# An antibody Fv against eIF1, substitution by substitution

The starting design was an antibody Fv that sat across the sheet and adjoining loops of eukaryotic translation initiation factor eIF1, holding the target's C-terminal tail between its two chains. No experiments stand behind these structures or outcomes; all are predictions.

Target: MSIQNLNTFDPFADAIKGADDDVQDGLVHIRIQQRNGRKTLTTVQGLSAEYDLKKIVRSCKKEFACNGTVIEHPEYGEVLQLQGDQRENICQWLTKVGLAKSDQLKVHGF

Starting design: VH: QVQLVQSGAEVKKPGASVKVSCKASGYTFANYAMHWVRQAPGQGLEWMGYIELFFESLKYNEKFKGKATMTSDTSASTAYMELSSLRSDDTAVYYCARRKPLGDSFDYWGQGTTVTVSS VL: DIVMTQSPSTLSASVGDRVTITCKASQSISNYLAWYQQKPGKAPKLLISDATSLQSGVPSRFSGSGSGTEFTLTISSLQPDDFATYFCQQLKSAPLTFGQGTKLEIK

This is the structural model for those sequences.
């Protein structure tokens, strides 16, 4: 197998950079969303498509004693949605159970 | 090239309302949070709140609840902020600002809309 | 509310000087801090995200450091274009508060 030239043209990579800078970077992004005044939601995007997010959300609901669901986002794909500010909990849980390494996680502020 | 273009300056009397617009271009408007920030003459910056349509997120700084109403029109890629029951201390420059998608900051700002409230 | 306190409020400096502006948070904000530059009559311009990450297009003479409660913006060699007011902002929790600003003036 030759290792000489791994540079390939990707027309979608250029379009993504030009239109939506920094939307996708290969990390798992953990964010907070405020809805209906005081309700807080935690979103997790960028988990591998190989994972069954319905099973993951079921486990998170038990572990964090919160509501949760999986939604489909037009740009991010499947997104795990948890009620409350679960940023610390989900970050620790994902690394504990081996679904993401700590250097693969970006925890965002508000 | 991301750009936020705001509506022009407004002069209002006390008790009136004003609706400031912020037209976005160069990105998919509905997928990003839009924040509003005010700056009274000679003063610092004050966060007013944000709106994000996909997750139906909306949060006001408590100081501006009842004063400010933030809305969006996805088909026009435009965010709006309406200020009601204007008083002289609502005189300020009002900015829209986009939440940076992959970092903690506001990466693009509108040019500002000056609202002057005088008798 | 998390209070952001900048020091100094006003700084006089000459072209070529190294300047440092400090921002202190009333409680830990981890690295959820941004730095902005504002010139008279203009909107703020983003310099630094997440305490240390330089925004694309910002000159490398700008740098940010710190975490927790104390943060620093440094301009390594002041240029004429750098005379402006500088603001820090915490993005840990609402309300997303700004420091009161530091006005950098020509000496």
């Amino acid at each position: 197998m030759s290792i000489q030239n791994l540079n390939t043209f990707d027309p979608f990579a250029d379009a993504i950079k030009g239109a939506d800078d920094d939307v996708q970077d290969g990390l798992v992004h953990i964010r907070i969303q405020q809805r209906n005044g005081r309700k807080t939601l935690t979103t997790v995007q960028g988990l591998s498509a190989e994972y069954d997010l319905k099973k993951i959300v079921r486990s998170c609901k038990k572990e964090f004693a919160c509501n949760g669901t999986v939604i489909e986002h037009p740009e991010y794909g499947e997104v795990l949605q948890l009620q409350g500010d679960q940023r610390e909990n989900i970050c620790q849980w994902l690394t504990k159970v081996g679904l993401a390494k700590s250097d693969q996680l970006k925890v965002h502020g508000f | 090239q991301v750009q936020l273009v705001q509506s022009g300056a407004e002069v209002k009397k006390p008790g009136a309302s004003v609706k400031v617009s912020c037209k976005a271009s160069g990105y998919t408007f509905a997928n990003y949070a839009m924040h509003w920030v005010r700056q009274a003459p000679g003063q610092g910056l004050e966060w007013m709140g944000y709106i994000e349509l996909f997750f139906e997120s909306l949060k006001y700084n408590e100081k501006f609840k009842g004063k400010a109403t933030m809305t969006s029109d996805t088909s026009a890629s435009t965010a709006y902020m309406e200020l009601s029951s204007l008083r002289s201390d609502d005189t300020a420059v009002y900015y829209c600002a986009r939440r940076k998608p992959l970092g903690d900051s506001f990466d693009y700002w509108g040019q500002g809309t000056t609202v002057t409230v005088s008798s | 509310d998390i209070v952001m306190t900048q020091s100094p409020s006003t700084l006089s400096a000459s072209v070529g000087d190294r300047v440092t502006i400090t921002c202190k948070a009333s409680q830990s904000i981890s690295n959820y801090l941004a730095w902005y530059q504002q010139k008279p009559g203009k909107a703020p311009k983003l310099l630094i995200s997440d305490a240390t990450s330089l925004q694309s297009g910002v000159p490398s003479r700008f740098s940010g450091s710190g975490s927790g409660t104390e943060f620093t913006l440094t301009i390594s060699s002041l240029q004429p274009d750098d005379f402006a007011t500088y603001f820090c902002q915490q993005l840990k929790s609402a309300p997303l508060t700004f420091g009161q600003g530091t006005k950098l003036e020509i000496k």

Binder residues carry H: or L: for the heavy or light chain, and target residues have no prefix. Numbering is sequential along each chain and follows no antibody scheme.

CDR-H2 laid two phenylalanines against Ile71 and His73, CDR-H1 reached Glu75, and CDR-H3 stretched from Asp22 to the tail. Both chains surrounded the terminal Phe110. Each step modified the template, meaning the best design so far.

## The heavy-chain loops and the target's tail

The first step was H:F55S + H:P101W. H:Phe55 had rested against Gln33, Thr43, Ile71 and His73, while the H:Pro101 backbone hydrogen-bonded to Arg31. Predicted binding worsened sharply, and no reliable pose emerged. Serine probably left the ring's space unfilled, although the bulky tryptophan may have contributed.

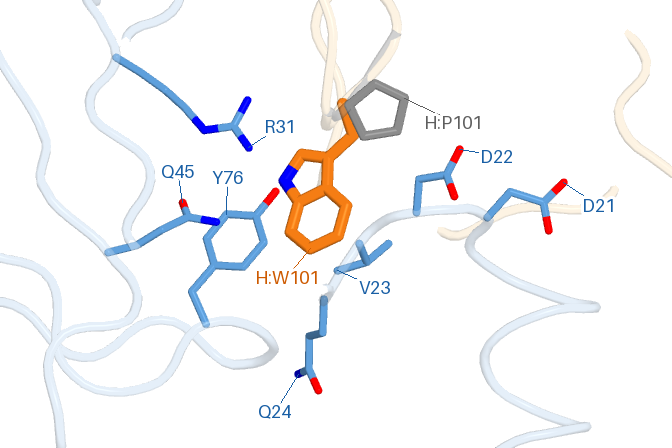
H:P101W overlaid on the template's pose near Asp21, Arg31 and Tyr76, with the old side chain gray, the new one orange and target residues blue. In every panel, a dashed line is a polar contact in that particular model; a bond that most other predictions lack is treated as absent in the text.

H:Y50P + L:Y32F replaced two tyrosines that hydrogen-bonded to the target backbone, at Gln34 and Val107 respectively. With this pair, modelled binding suffered badly. The placement was uncertain, but both hydroxyls were gone, and proline may also have distorted its strand.

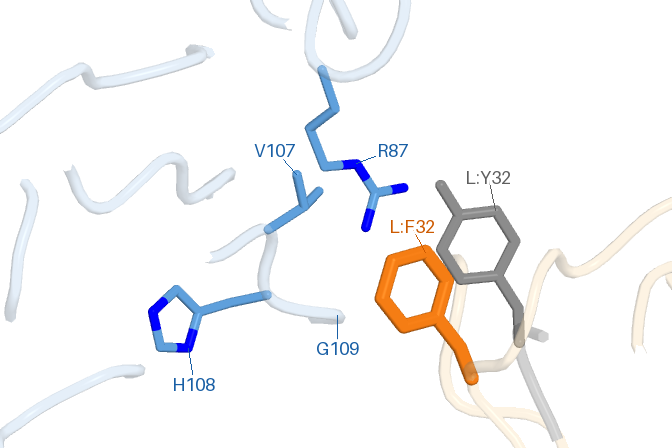
L:Y32F beside Val107, His108 and Gly109.

H:F54Y + L:Y32I altered one ring lying against Ile71, His73 and Pro74 and another lying along Val107 to Gly109. Relative to the template, predicted affinity stayed about level, and the pair was not adopted. In a shifted pose, H:Tyr54 bonded to the Glu72 backbone, L:Ile32 touched only Gly109, and H:Thr28 lost its bond to Glu75. Gains and losses may have cancelled.

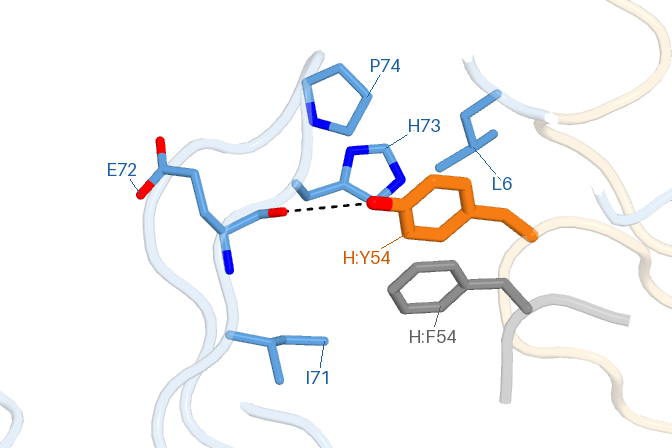
H:F54Y beside Ile71, Glu72, His73 and Pro74.

H:S57T + H:D104S changed a serine bonded to Gln33 and an aspartate that engaged Lys106 and the Gly109 backbone. The pair greatly weakened the computed interaction, leaving no dependable pose. Losing the Lys106 salt bridge and crowding by threonine's methyl group were both plausible causes.

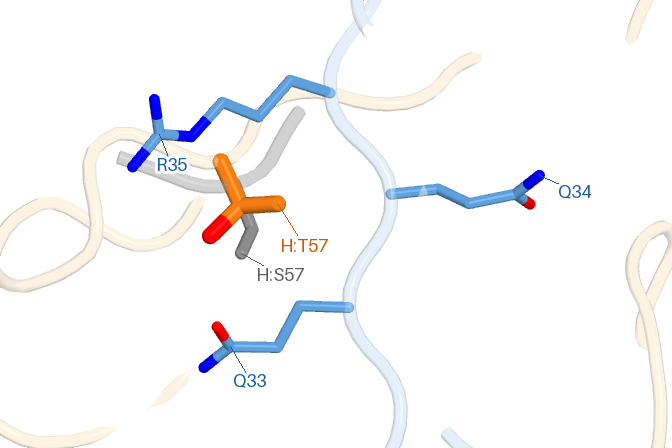
H:S57T with Gln33, Gln34 and Arg35.

H:P101L exchanged the proline whose backbone bonded to Arg31. Predicted binding worsened, and the Fv could not be placed with confidence. In this template, proline may have helped to set the shape of CDR-H3.

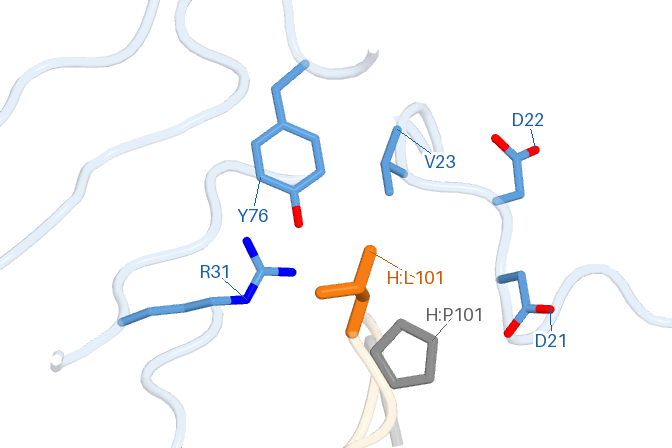
H:P101L near Asp21, Arg31 and Tyr76.

## CDR-H1, CDR-H2 and the sheet

In H:G26N + H:N31Y, the glycine had no lasting target contact, whereas the asparagine touched His73 and bonded to Glu75. Here modelled binding suffered. H:Asn26 found no steady partner, and H:Tyr31 leaned on His73 and Pro74 without the Glu75 bond, suggesting that packing was a poor trade for it.

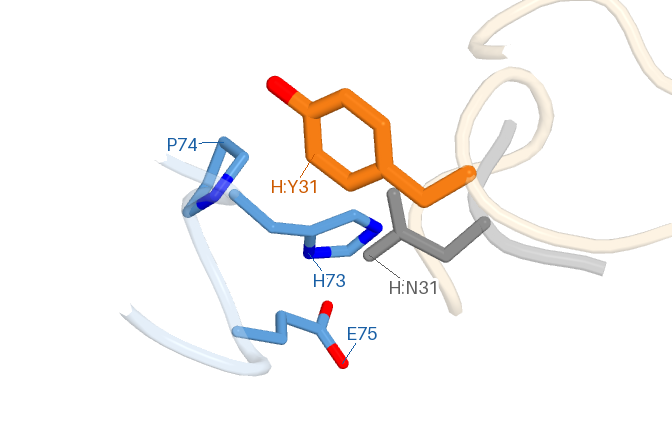
H:N31Y with His73, Pro74 and Glu75.

H:S57L replaced the serine that hydrogen-bonded to Gln33. Against the template, it lowered predicted affinity steeply. No trustworthy pose resulted, but leucine cannot make that bond and was probably too large for this polar spot.

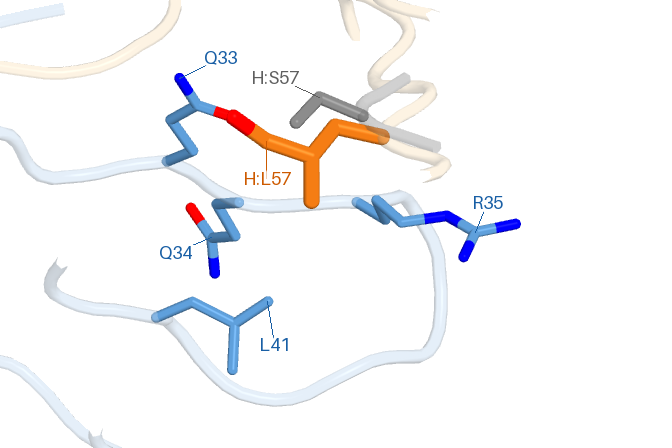
H:S57L near Gln33, Arg35 and Leu41.

H:F54Y, now alone, added a hydroxyl to the ring on Ile71, His73 and Pro74. It severely weakened the modelled interaction and left the pose unresolved. The contacts did not explain why it had been tolerated alongside L:Y32I.

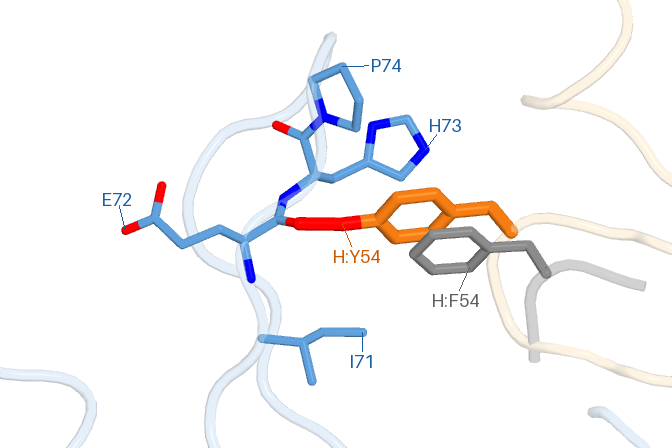
H:F54Y with the stretch from Ile71 to Pro74.

H:F55P removed the ring covering Gln33, Thr43, Ile71 and His73. Predicted binding fell a long way, with no settled pose. As with serine, the likely problem was a side chain too small to span the patch.

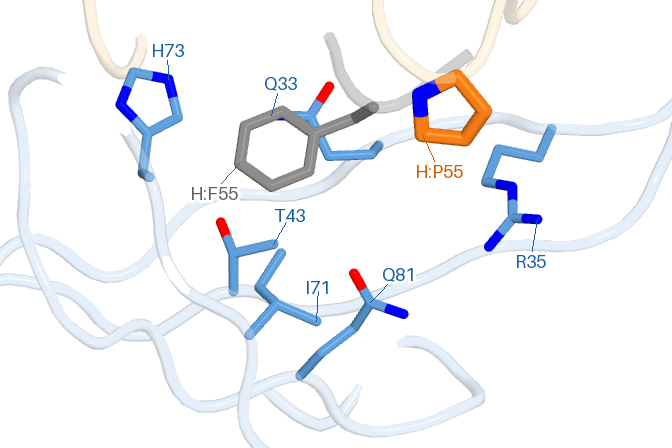
H:F55P overlaid on the template's pose near Gln33, Thr43, Ile71 and His73.

## The charged contacts and CDR-H3

H:E56G + L:Y32N took away a salt bridge to Arg35 and the ring along Val107 to Gly109. Computed binding suffered heavily, and the new contacts could not be assigned. Either loss, or glycine's flexibility, could have been responsible.

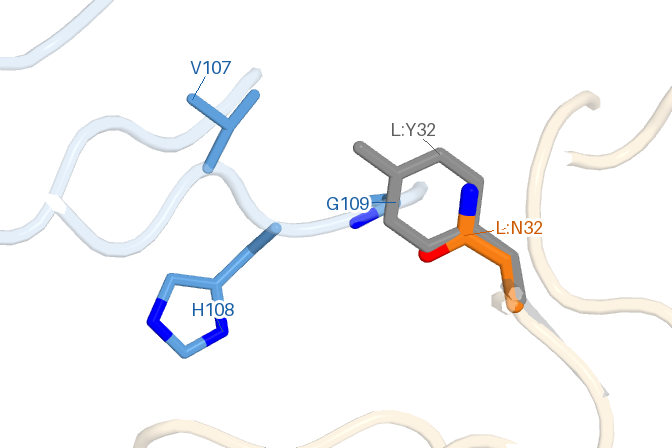
L:Y32N overlaid on the template's pose beside Val107, His108 and Gly109.

H:P101A returned to the proline bonded through its backbone to Arg31. Compared with the template, it greatly lowered expected affinity and gave no clear pose. Alanine presumably surrendered proline's rigidity while offering little packing in return.

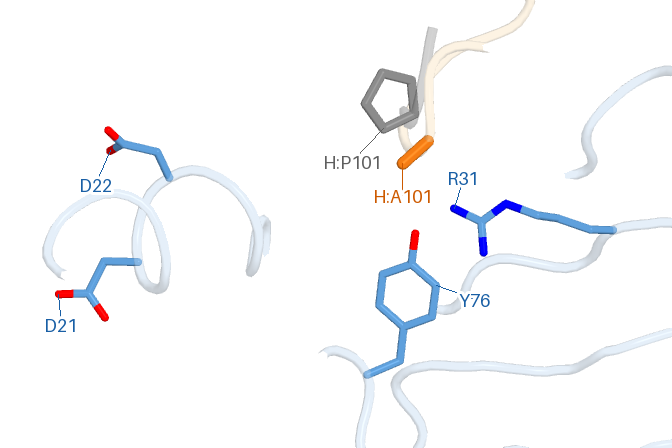
H:P101A near Asp21, Asp22, Arg31 and Tyr76.

H:L102Y + L:D50W changed a leucine nestled against Asp22, Val23, Asp25 and His29, and an aspartate paired with Lys106. Together they weakened the predicted interaction drastically. The geometry was unreliable, so crowding by the rings and loss of the salt bridge remained only possibilities.

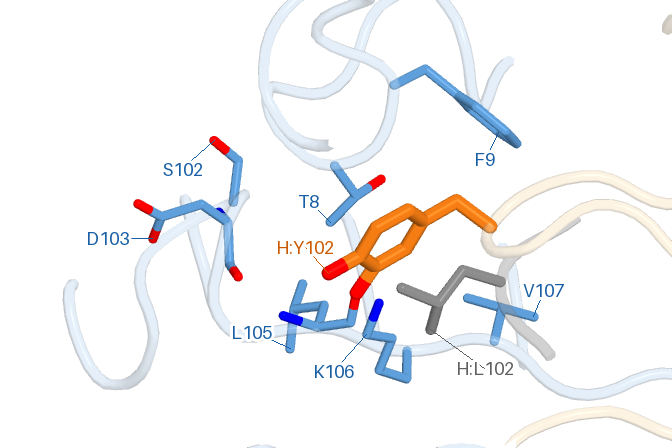
H:L102Y with Thr8, Phe9, Leu105 and Lys106.

H:N31D + L:A94I altered the asparagine bonded to Glu75 and an alanine touching Phe110. Modelled binding became much worse, without a credible pose. Aspartate may have repelled Glu75, and isoleucine may have cramped Phe110.

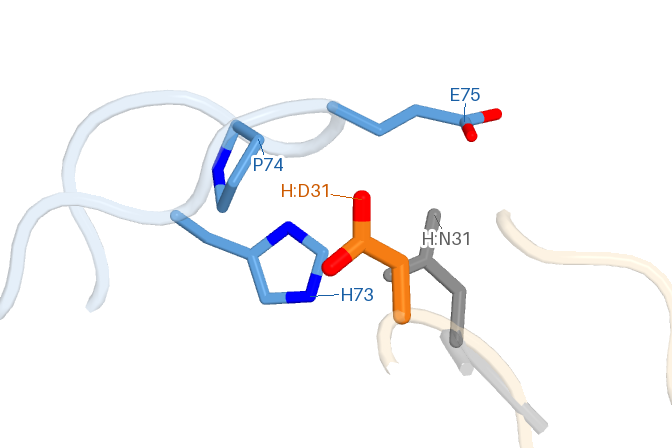
H:N31D beside His73, Pro74 and Glu75.

H:R99W replaced an arginine that hydrogen-bonded to the Phe110 backbone. With tryptophan there, predicted binding suffered and the pose was uncertain. A rigid indole perhaps fitted poorly where a flexible polar chain had been.

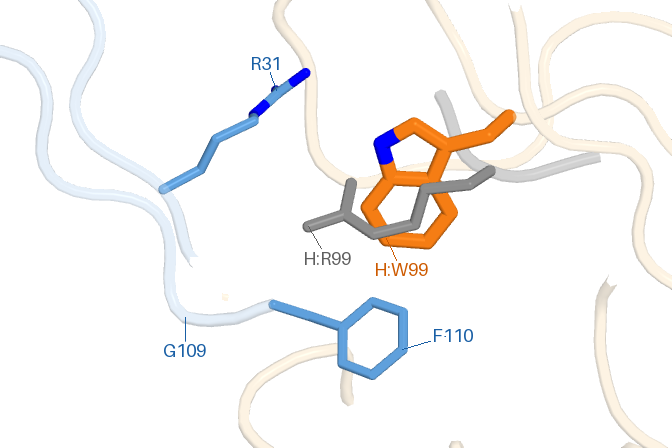
H:R99W with Arg31, Gly109 and Phe110.

## The aromatic residues of CDR-H2

H:F55Y added a hydroxyl to the ring on Gln33, Thr43, Ile71 and His73. Against the template, still the starting design, it raised predicted affinity greatly and was carried forward. H:Tyr55 stayed on Gln33, Thr43 and Ile71. Nearby, H:Glu52 gained a salt bridge to Arg31 and a bond to Gln33, while H:Pro101 let go of Arg31. L:Lys92 also formed a backbone bond with Phe110. The hydroxyl had no evident bonding partner, so tyrosine may have helped by keeping the aromatic packing while settling the loop on a partly polar surface.

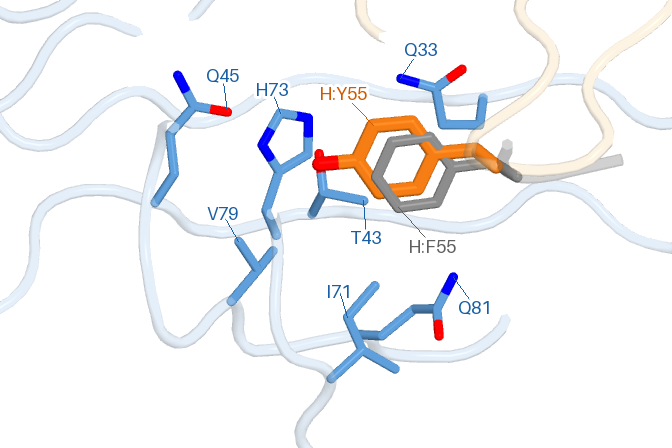
H:F55Y among Gln33, Thr43, Gln45, Ile71 and Gln81.

H:Y50H, made on this new template, changed the tyrosine that touched Phe110 and bonded to the Gln34 backbone. It weakened the computed interaction substantially. Histidine still met Phe110 but missed Gln34, and the bonds from H:Glu52 to Gln33 and L:Lys92 to Phe110 disappeared. The shorter side chain seemed to loosen contacts beyond its own.

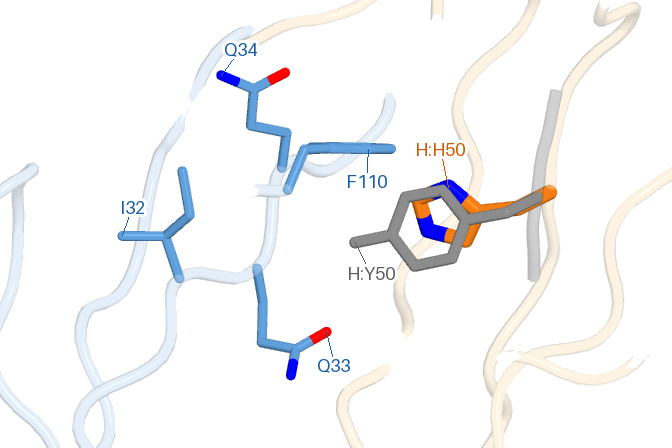
H:Y50H with Gln33, Gln34 and Phe110.

## CDR-H3 and the acidic loops

H:R99Q + H:P101L replaced the arginine bonded to the Phe110 backbone and a proline that now only grazed Val23, Tyr76 and His108. Predicted binding improved, and this design became the template. The pose shifted, with H:Gln99 against Phe110 and H:Leu101 against Asp21, Glu75 and Tyr76, its backbone bonding to Asp21, Arg31 and Tyr76. H:Tyr32 moved its hydrogen bond from Glu75 to Asp21, and H:Thr28 lost its bond to Glu75. Leucine supplies a backbone NH and freedom that proline lacks, which may have allowed this arrangement. It had fared worse alone in the starting design, however, so any benefit probably depended on H:Gln99, H:Tyr55 or both.

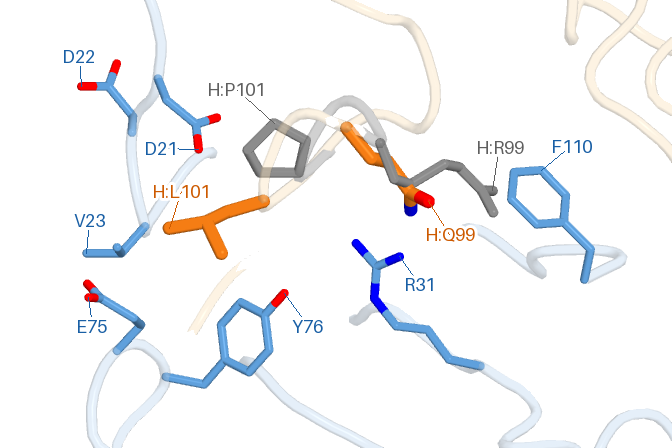
H:R99Q + H:P101L with Asp21, Arg31, Glu75, Tyr76 and Phe110.

H:T28F + H:Y108I changed residues that merely brushed Glu75 and Asp20, respectively. For this pair, modelled binding suffered greatly, and the template was kept. Neither new side chain made steady contact, but the pose moved, H:Asn31 lost its bond to Glu75, and H:Tyr32 parted from Asp21. One or both original residues may have supported the loops indirectly.

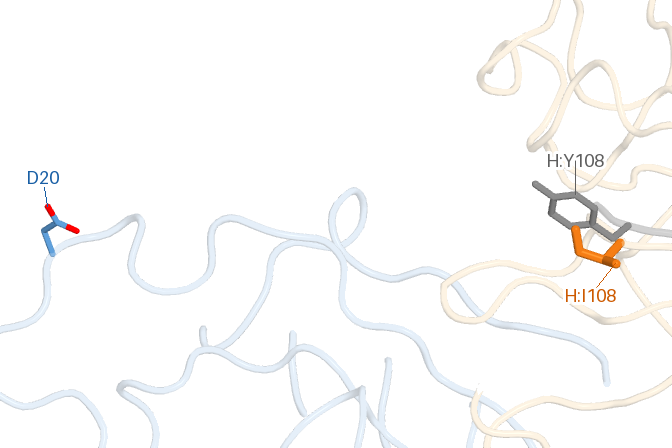
H:Y108I with Asp20.

## The whole interface

The best design carried H:F55Y + H:R99Q + H:P101L. It was predicted to bind far better than the starting design, with moderate confidence in the modelled interface.

Final design: VH: QVQLVQSGAEVKKPGASVKVSCKASGYTFANYAMHWVRQAPGQGLEWMGYIELFYESLKYNEKFKGKATMTSDTSASTAYMELSSLRSDDTAVYYCARQKLLGDSFDYWGQGTTVTVSS VL: DIVMTQSPSTLSASVGDRVTITCKASQSISNYLAWYQQKPGKAPKLLISDATSLQSGVPSRFSGSGSGTEFTLTISSLQPDDFATYFCQQLKSAPLTFGQGTKLEIK

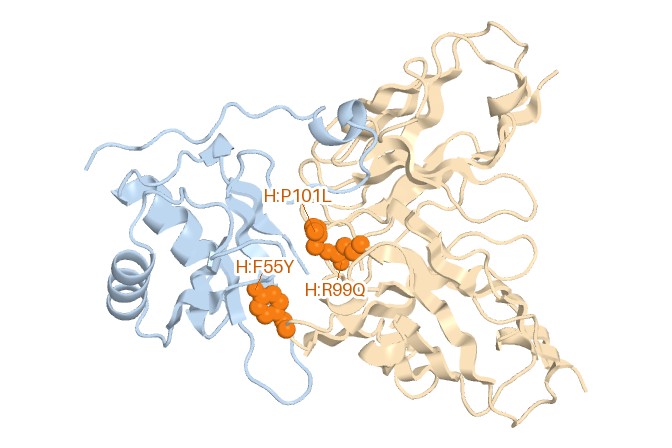
The final complex, with eIF1 pale blue, the Fv pale orange and the substituted side chains as orange spheres.

The predictions favored aromatic coverage of the target's sheet and neighboring loop, with H:Phe54 on Ile71, His73 and Pro74, and H:Tyr55 reaching Gln33 and Thr43. Beside these they favored small, neutral hydrogen-bonding residues, H:Ser57 for Gln33 and H:Asn31 for Glu75. The tail was best held by H:Tyr50, H:Gln99, L:Leu91 and L:Leu96 around Phe110, with L:Tyr32 along Val107.

In CDR-H3, H:Leu101 and H:Leu102 combined packing on the acidic loops with backbone hydrogen bonds, although H:Leu101 was favored only in the company of H:Gln99 and H:Tyr55. Acidic side chains met the target's basic ones, with H:Glu56 finally pairing with Arg38, H:Asp104 with Arg31 and L:Asp50 with Lys106.

The predictions argued against shrinking the rings at H:50 and H:55, adding bulk at H:57 or H:99, and placing alanine at H:101. Less certainly, because those substitutions came in pairs, they also disfavored removing the salt-bridging acids, facing Glu75 with a negative charge, and assuming that lightly contacting residues were free to change.